# Fitting a nanobody to a multi-ubiquitin domain-containing protein

How does a binder cover a greasy surface that has charges along its edge? Nonpolar side chains gain from being buried, while charged ones pay for losing water unless they find a partner. Our target, a bacterial multi-ubiquitin domain-containing protein, poses this problem with valines and a methionine lying beside glutamates. Every structure and outcome here is computed, and none is measured.

Target sequence: MSEHQTAEVDDDNVVDLLDVEECGKAGRKPPKARRYRIRIDKERYVVEVPEMTGRALLVLAGKTPPEQFTISQKLRGGQTETIGLDDVADFTRRGVERFMTLPLDQTEG

Starting nanobody (VHH): QLQLVESGGGLVQAGGSMRLSCAASRNIEFYRVGWHRQAPGKQRELVAKIAFRYSSIADSVKGRFTISRDNTKNTVYLQMNSLKVEDTAVYYCAATFMFRTQIYWGQGTQVTVSS

Predicted starting complex, target first:
């Protein structure tokens, strides 16, 4: 009877939807979930995988071509880490709060 | 627009194997791709899905079917082993971009398992 919360256990002991920002700010180890809500810049996205490359995150956020942008993750405690295009951002890693994008280098135009 | 074309269906004896292919008209790296099937008189059901390196298989076929993707060929495969008569259906490929709800469907390929 309980509806969805930040992390709910279903019949398989798998959470239906995990809010990565909330979990990261709380400092808890994220459980495996069927879906993950992640924040990129000011927008939130729901995905069905526990990890995505920097390239895939940029494409998800509409930052195309991804080679013209950087993406980084903000961790609990204020640390920021740049994610390479082919590096994996793991949403089940403790402390991941959100992702931020910036254009790499403004080209002529 | 994403176009999907299924192939590999046909007639197979029970206990046999068959591999279905879903060829996409463009790169599918960022798409969730699934196989669905619809048996006569039944509702269409999801059989398997894959997104990036993650896949899931419906309980009714777990252990017998596997799904894989080759991004260099823009193709998703459904390997079906230990086929049973109840696996007889039209199999459809479906694809969605991760955060969107629009579904692109193929036209389907018939799989018939004879006893």
């Amino acid at each position: 009877m309980s509806e969805h919360q930040t992390a709910e256990v279903d019949d398989d002991n798998v959470v239906d939807l995990l809010d990565v920002e909330e979990c990261g700010k709380a400092g808890r180890k994220p459980p495996k979930a069927r879906r993950y809500r992640i924040r990129i810049d000011k927008e939130r996205y729901v995905v069905e995988v526990p990890e995505m490359t920097g390239r895939a995150l940029l494409v998800l956020a509409g930052k195309t071509p991804p080679e013209q942008f950087t993406i980084s993750q903000k961790l609990r405690g204020g640390q920021t880490e740049t994610i390479g295009l082919d590096d994996v951002a793991d949403f089940t890693r403790r402390g991941v709060e959100r992702f931020m994008t910036l254009p790499l280098d403004q080209t002529e135009g | 627009q994403l176009q999907l074309v299924e192939s590999g269906g046909g007639l197979v004896q029970a206990g046999g194997s068959m591999r279905l292919s879903c060829a996409a008209s463009r790169n599918i790296e960022f798409y969730r791709v699934g196989w669905h099937r619809q048996a006569p008189g039944k509702q269409r059901e999801l059989v398997a899905k894959i997104a990036f390196r993650y896949s899931s298989i419906a309980d009714s076929v777990k252990g017998r079917f596997t799904i894989s993707r080759d991004n260099t060929k823009n193709t998703v495969y459904l390997q079906m082993n230990s086929l049973k008569v109840e696996d007889t259906a039209v199999y459809y490929c479906a694809a969605t971009f991760m955060f969107r709800t629009q579904i692109y469907w193929g036209q389907g390929t018939q799989v018939t398992v004879s006893s």

Numbering runs sequentially along each chain and follows no antibody scheme. At the start, binder Phe30 and Phe97 rest on a target helix, while binder Phe52 and Tyr54 gather around target Val49. Binder Arg32 and Lys49 form salt bridges with target Glu48, as binder Arg53 does with target Glu51. Each variant is made from, and compared with, the best design so far, called the working design.

## Phe30Asn

Q: If Phe30Asn in CDR1 is the only change, does predicted binding stay the same?

A: No, it falls sharply. Phe30 lies against Arg55, Ala56 and Val59 of the target helix, whereas the asparagine variant has no dependable placement. A short polar amide is probably a poor replacement for a ring on this largely nonpolar surface.

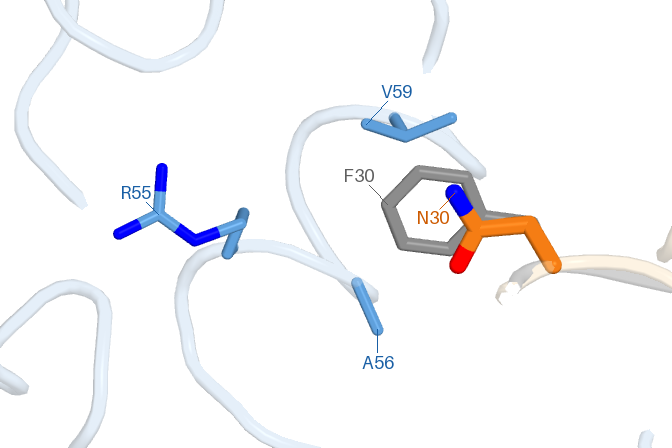
Phe30Asn laid onto the earlier pose, with the old side chain gray, the new one orange and target Arg55, Ala56 and Val59 blue. Only one of the repeated predictions is pictured each time, with dashes for its possible hydrogen bonds; only those that persist from model to model count as bonds in the text.

## Phe99Leu

Q: Is Phe99Leu in CDR3 likely to strengthen binding?

A: No, it probably weakens it greatly. Leucine keeps the hydrophobic character but gives up the flat ring, and the binder's position becomes uncertain. Phe99 has no consistent target contact at this stage, so the contacts do not explain the loss.

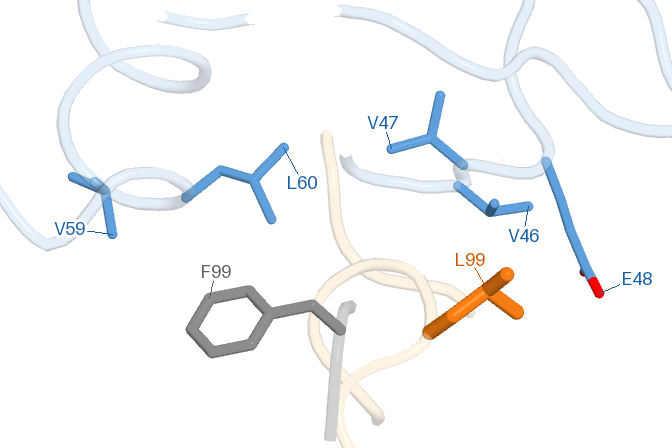
Phe99Leu with target Val46, Val47, Glu48, Val59 and Leu60.

## Phe99Gly

Q: Is Phe99Gly predicted to harm binding?

A: Yes, though less severely than leucine. The binder shifts, and the glycine only grazes target Tyr45, Val46, Val47 and Leu60. Removing the side chain may let the loop settle differently while leaving it little to pack with.

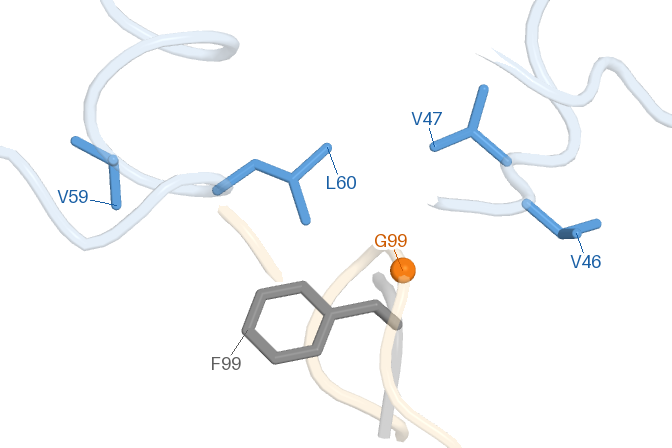
Phe99Gly with target Val46, Val47, Val59 and Leu60.

## Met98Phe

Q: Were the binder to carry Met98Phe in CDR3, how would it fare?

A: Likely far worse than the working design. Met98 has no steady target partner here, yet a rigid ring in place of its flexible chain leaves the complex poorly defined. No lost contact accounts for this.

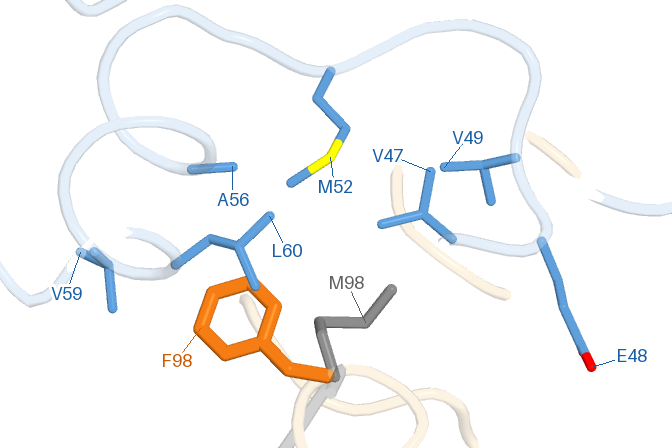
Met98Phe with target Val47, Glu48, Val49, Met52, Ala56, Val59 and Leu60.

## Arg32Tyr

Q: True or false: with Arg32Tyr in CDR1, the binder is expected to hold the target less tightly.

A: True, and by a wide margin. Arg32 rests against target Glu48 and pairs with its charge, while the tyrosine variant finds no convincing pose. A bulky neutral ring may fit badly beside this carboxylate.

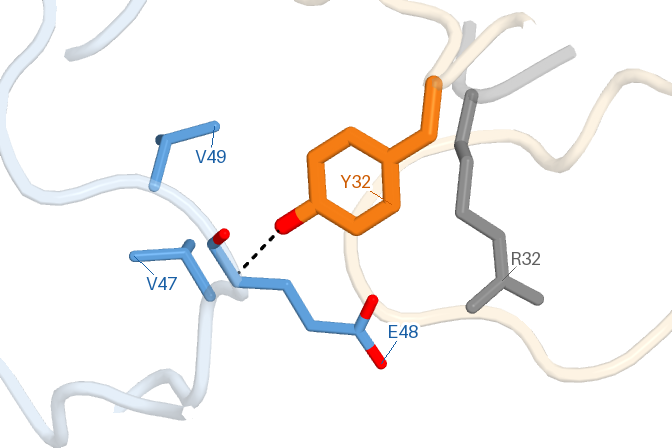
Arg32Tyr with target Val47, Glu48 and Val49.

## Phe30Trp

Q: What verdict would you give Phe30Trp?

A: Very unfavourable; predicted binding drops steeply. Phenylalanine's fit against target Arg55, Ala56 and Val59 gives way to an unresolved arrangement. Tryptophan is also aromatic, so its larger double ring is a plausible source of trouble.

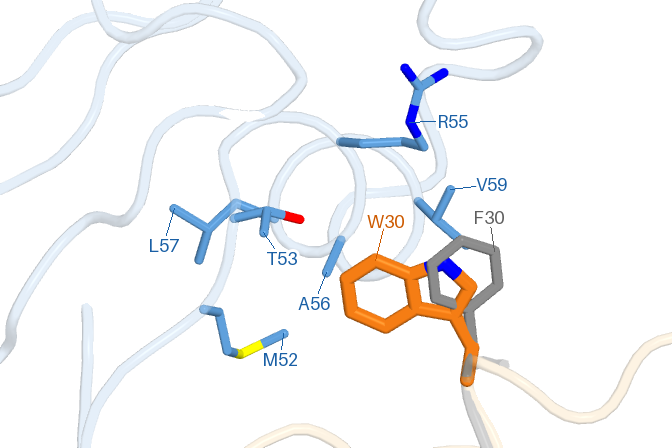
Phe30Trp laid onto the earlier pose, with target residues including Met52, Arg55, Ala56 and Val59.

## Ala51Phe

Q: With Ala51Phe in CDR2 as the sole difference, is modelled binding unchanged?

A: No, it decreases. Alanine only brushes target Val49, and phenylalanine packs against it, but the binder moves. Binder Phe52 loses its packing with target Val49 and Met52, and binder Arg32 its packing with target Glu48. The new contact appears to cost more than it brings.

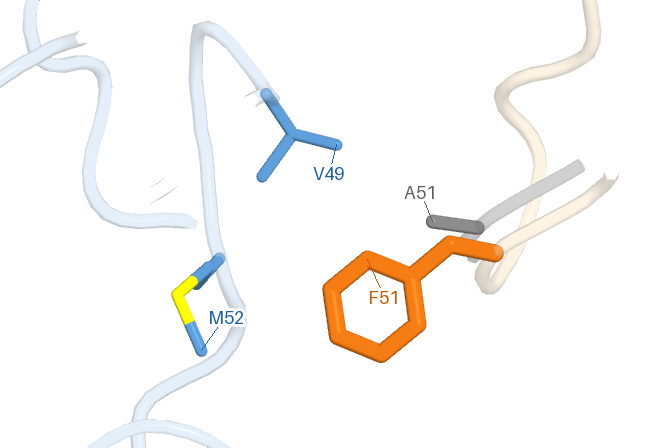
Ala51Phe with target Val49 and Met52.

## Tyr54Met

Q: Should we expect Tyr54Met in CDR2 to strengthen binding?

A: No, it probably makes it much weaker. Tyr54 covers target Val49, Pro50 and Glu51 and hydrogen-bonds to that glutamate. The variant cannot be placed reliably, perhaps because methionine offers neither a flat face nor a hydroxyl.

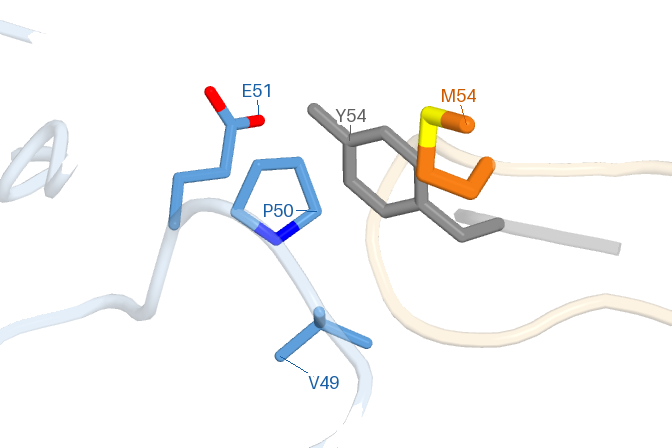
Tyr54Met with target Val49, Pro50 and Glu51.

## Tyr54Pro

Q: Is Tyr54Pro deleterious to predicted binding?

A: Yes, severely. Proline removes the ring that lies across target Val49, Pro50 and Glu51, and no clear binding arrangement emerges. It also restricts the backbone, which may distort CDR2.

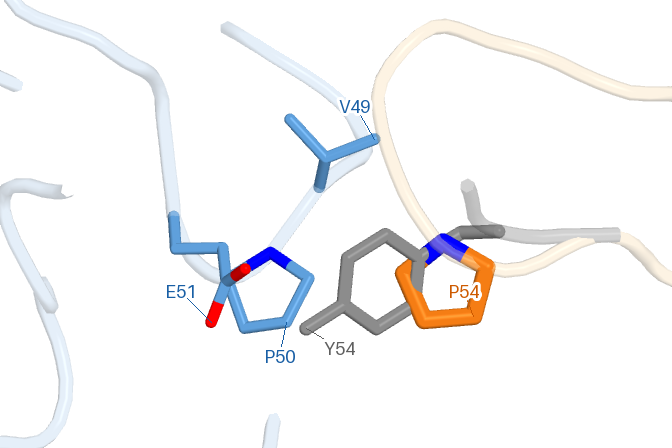
Tyr54Pro laid onto the earlier pose, with target Val49, Pro50 and Glu51.

## Phe99Tyr

Q: How would a binder carrying Phe99Tyr compare with the working design?

A: It would likely be far worse. One added hydroxyl leaves the docking uncertain, although Phe99 has no regular target contact to lose. With leucine and glycine also losing, the position seems to prefer phenylalanine, for reasons these contacts do not reveal.

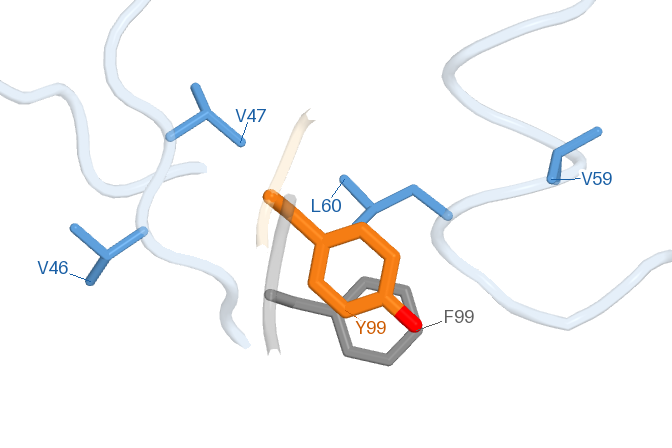
Phe99Tyr with target Val46, Val47, Val59 and Leu60.

## Tyr54Ile

Q: True or false: the Tyr54Ile variant is predicted to bind less tightly.

A: True, much less tightly. No well-defined interface replaces tyrosine's packing and its hydrogen bond to target Glu51. Methionine, proline and isoleucine together suggest that nonpolar bulk alone is insufficient here.

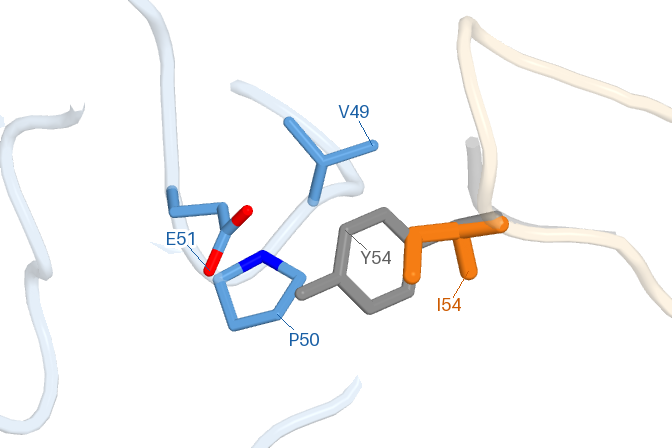
Tyr54Ile laid onto the earlier pose, with target Val49, Pro50 and Glu51.

## Phe52Ile

Q: What is your verdict on Phe52Ile in CDR2?

A: Strongly unfavourable for computed binding. Phe52 spans target Val49, Met52 and Ala56, linking a loop, a strand and the helix. The variant has no settled pose, possibly because a shorter, branched side chain cannot reach across that patch.

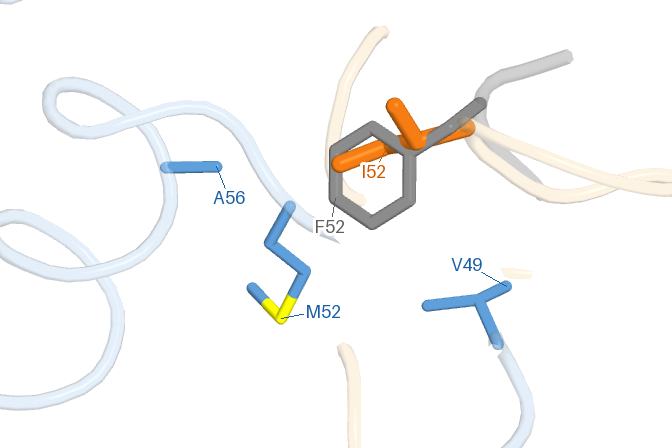
Phe52Ile laid onto the earlier pose, with target Val49, Met52 and Ala56.

## Arg32Glu

Q: If only Arg32Glu is introduced, does predicted binding hold steady?

A: No, it drops a long way. The salt-bridge partner of target Glu48 becomes another negative charge, and the binder's placement is left in doubt. Repulsion is a reasonable inference. The starting sequence remains the working design.

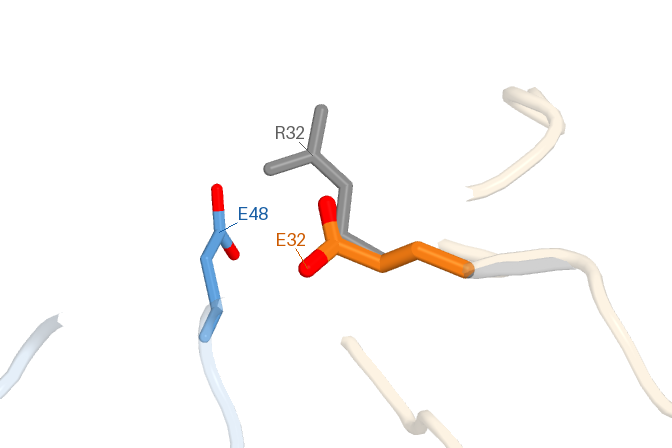
Arg32Glu laid onto the earlier pose, with target Glu48.

## Ile57Arg

Q: Is Ile57Arg in CDR2 likely to strengthen binding?

A: Yes, likely. Isoleucine has no lasting target contact, whereas arginine forms a salt bridge and a backbone hydrogen bond with Glu8, in the loop near the target's N-terminus. Binder Arg53 and Ser55 also gain backbone-to-backbone hydrogen bonds with target Ala7, and binder Tyr54 gains packing against target Val9.

The long, positive side chain may anchor this acidic segment where its backbone can pair with CDR2. Ile57Arg enters the working design.

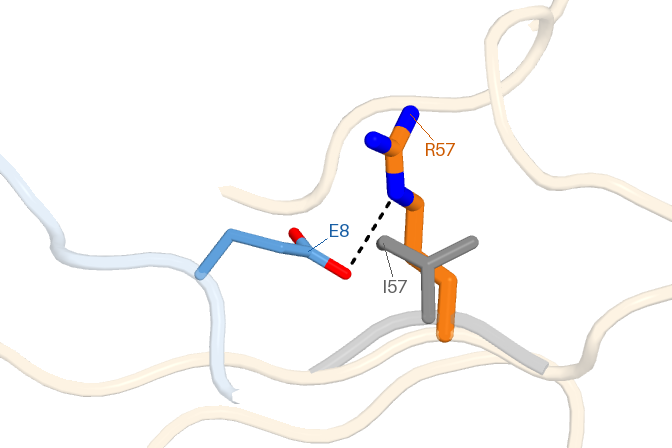
Ile57Arg with target Glu8, the old binder laid onto the new pose.

## Phe30Tyr

Q: Is Phe30Tyr expected to harm binding?

A: No, it is predicted to be about neutral. Tyrosine keeps the packing against target Ala56 and Val59, though not Arg55. Set beside asparagine and tryptophan, tried before Ile57Arg, this suggests that a single six-membered ring suits the helix. The working design keeps Phe30.

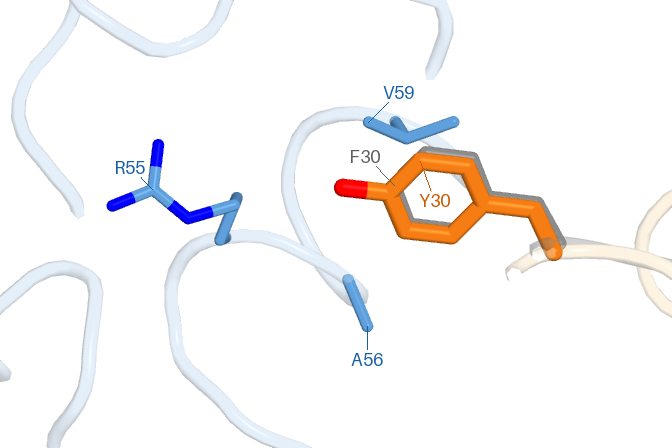
Phe30Tyr with target Arg55, Ala56 and Val59.

## Arg32Leu

Q: Were the working design to take Arg32Leu, how would it fare?

A: Likely much worse. The salt bridge to target Glu48 goes, and no trustworthy pose remains. Leucine may shield the carboxylate from water while offering it no polar partner.

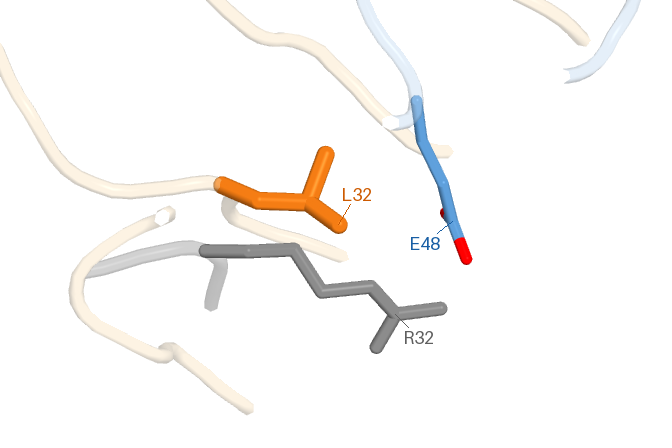
Arg32Leu with target Glu48.

## Ser55Met

Q: True or false: Ser55Met in CDR2 loosens predicted binding.

A: False; the variant is predicted to bind more tightly. In the working design, Ser55 makes backbone-to-backbone hydrogen bonds with target Ala7 and Val9. Methionine keeps these and adds packing against target Thr6 and Glu8, so its longer side chain probably reinforces the pairing. Ser55Met is carried forward with Ile57Arg.

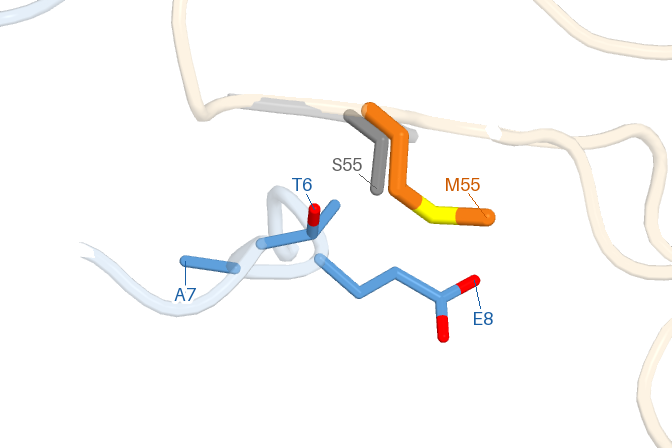
Ser55Met with target Thr6, Ala7 and Glu8.

## Arg32Ser

Q: What verdict would you give Arg32Ser?

A: Favourable; predicted binding goes up, and the substitution is kept. Arginine packs against target Glu48 and forms a salt bridge with it, while serine makes no persistent target contact, so the contacts do not explain the gain.

The bridge is evidently dispensable in this design, perhaps because binder Lys49 also pairs with target Glu48. A small polar residue may leave that charge room and water, where tyrosine or leucine would crowd it and glutamate repel it. Those substitutions were made in earlier designs, however, so the extended CDR2 interface may also matter.

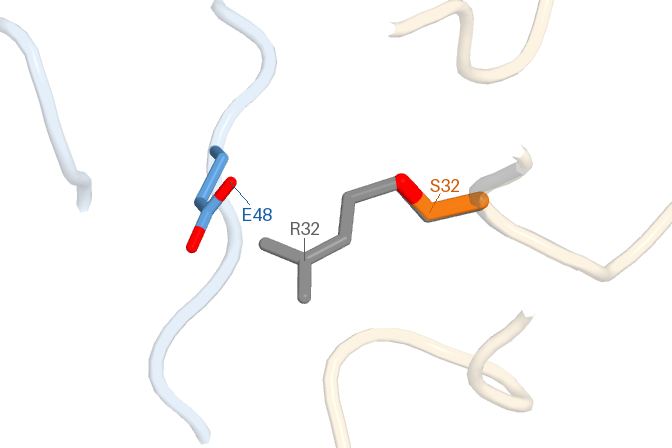
Arg32Ser with target Glu48.

## The design with Arg32Ser, Ser55Met and Ile57Arg

The best design overall carries these three substitutions. It is predicted to be far better than the start, and its interface is modelled with confidence.

Final sequence: QLQLVESGGGLVQAGGSMRLSCAASRNIEFYSVGWHRQAPGKQRELVAKIAFRYMSRADSVKGRFTISRDNTKNTVYLQMNSLKVEDTAVYYCAATFMFRTQIYWGQGTQVTVSS

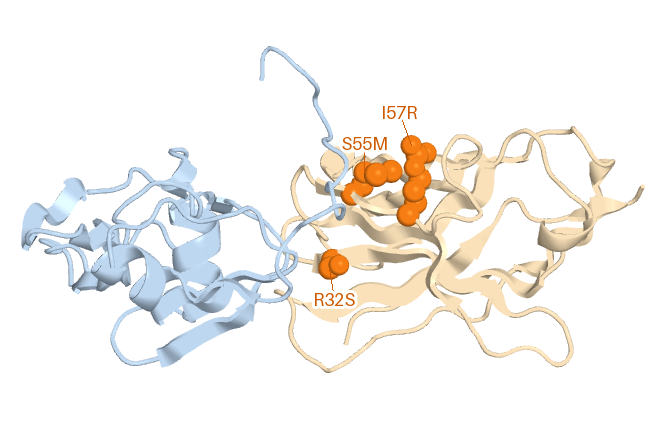
The whole final complex, with the target pale blue, the binder pale orange and the side chains that differ from the start as orange spheres.

## What this target wants from a binder

The predictions favour an aromatic core on the target's nonpolar patch. Binder position 30 takes phenylalanine or tyrosine against the helix, Phe52 spans target Val49, Met52 and Ala56, and Tyr54 combines broad packing with a hydrogen bond to target Glu51. In the final complex, CDR3 extends this cover: Phe97 meets target Val59, Met98 meets target Ala56, Val59 and Leu60, and Phe99 meets target Val47, Glu48 and Val49. These last two residues lack steady contacts at the start, and their eventual packing may explain their sensitivity to change.

Around the core, the predictions favour positive partners for the target's glutamates: binder Lys49 for Glu48, Arg53 for Glu51 and Arg57 for Glu8. They also favour backbone pairing between CDR2 and the target's N-terminal segment, with methionine at binder position 55 lying against it. With those features in place, a small serine is preferred to arginine at position 32.

In the designs where they were tried, the predictions argue against asparagine or tryptophan at binder position 30, tyrosine, leucine or glutamate at 32, and phenylalanine at 51 or 98. They likewise discourage giving up the rings at 52 and 54, or exchanging Phe99 even for so close a relative as tyrosine.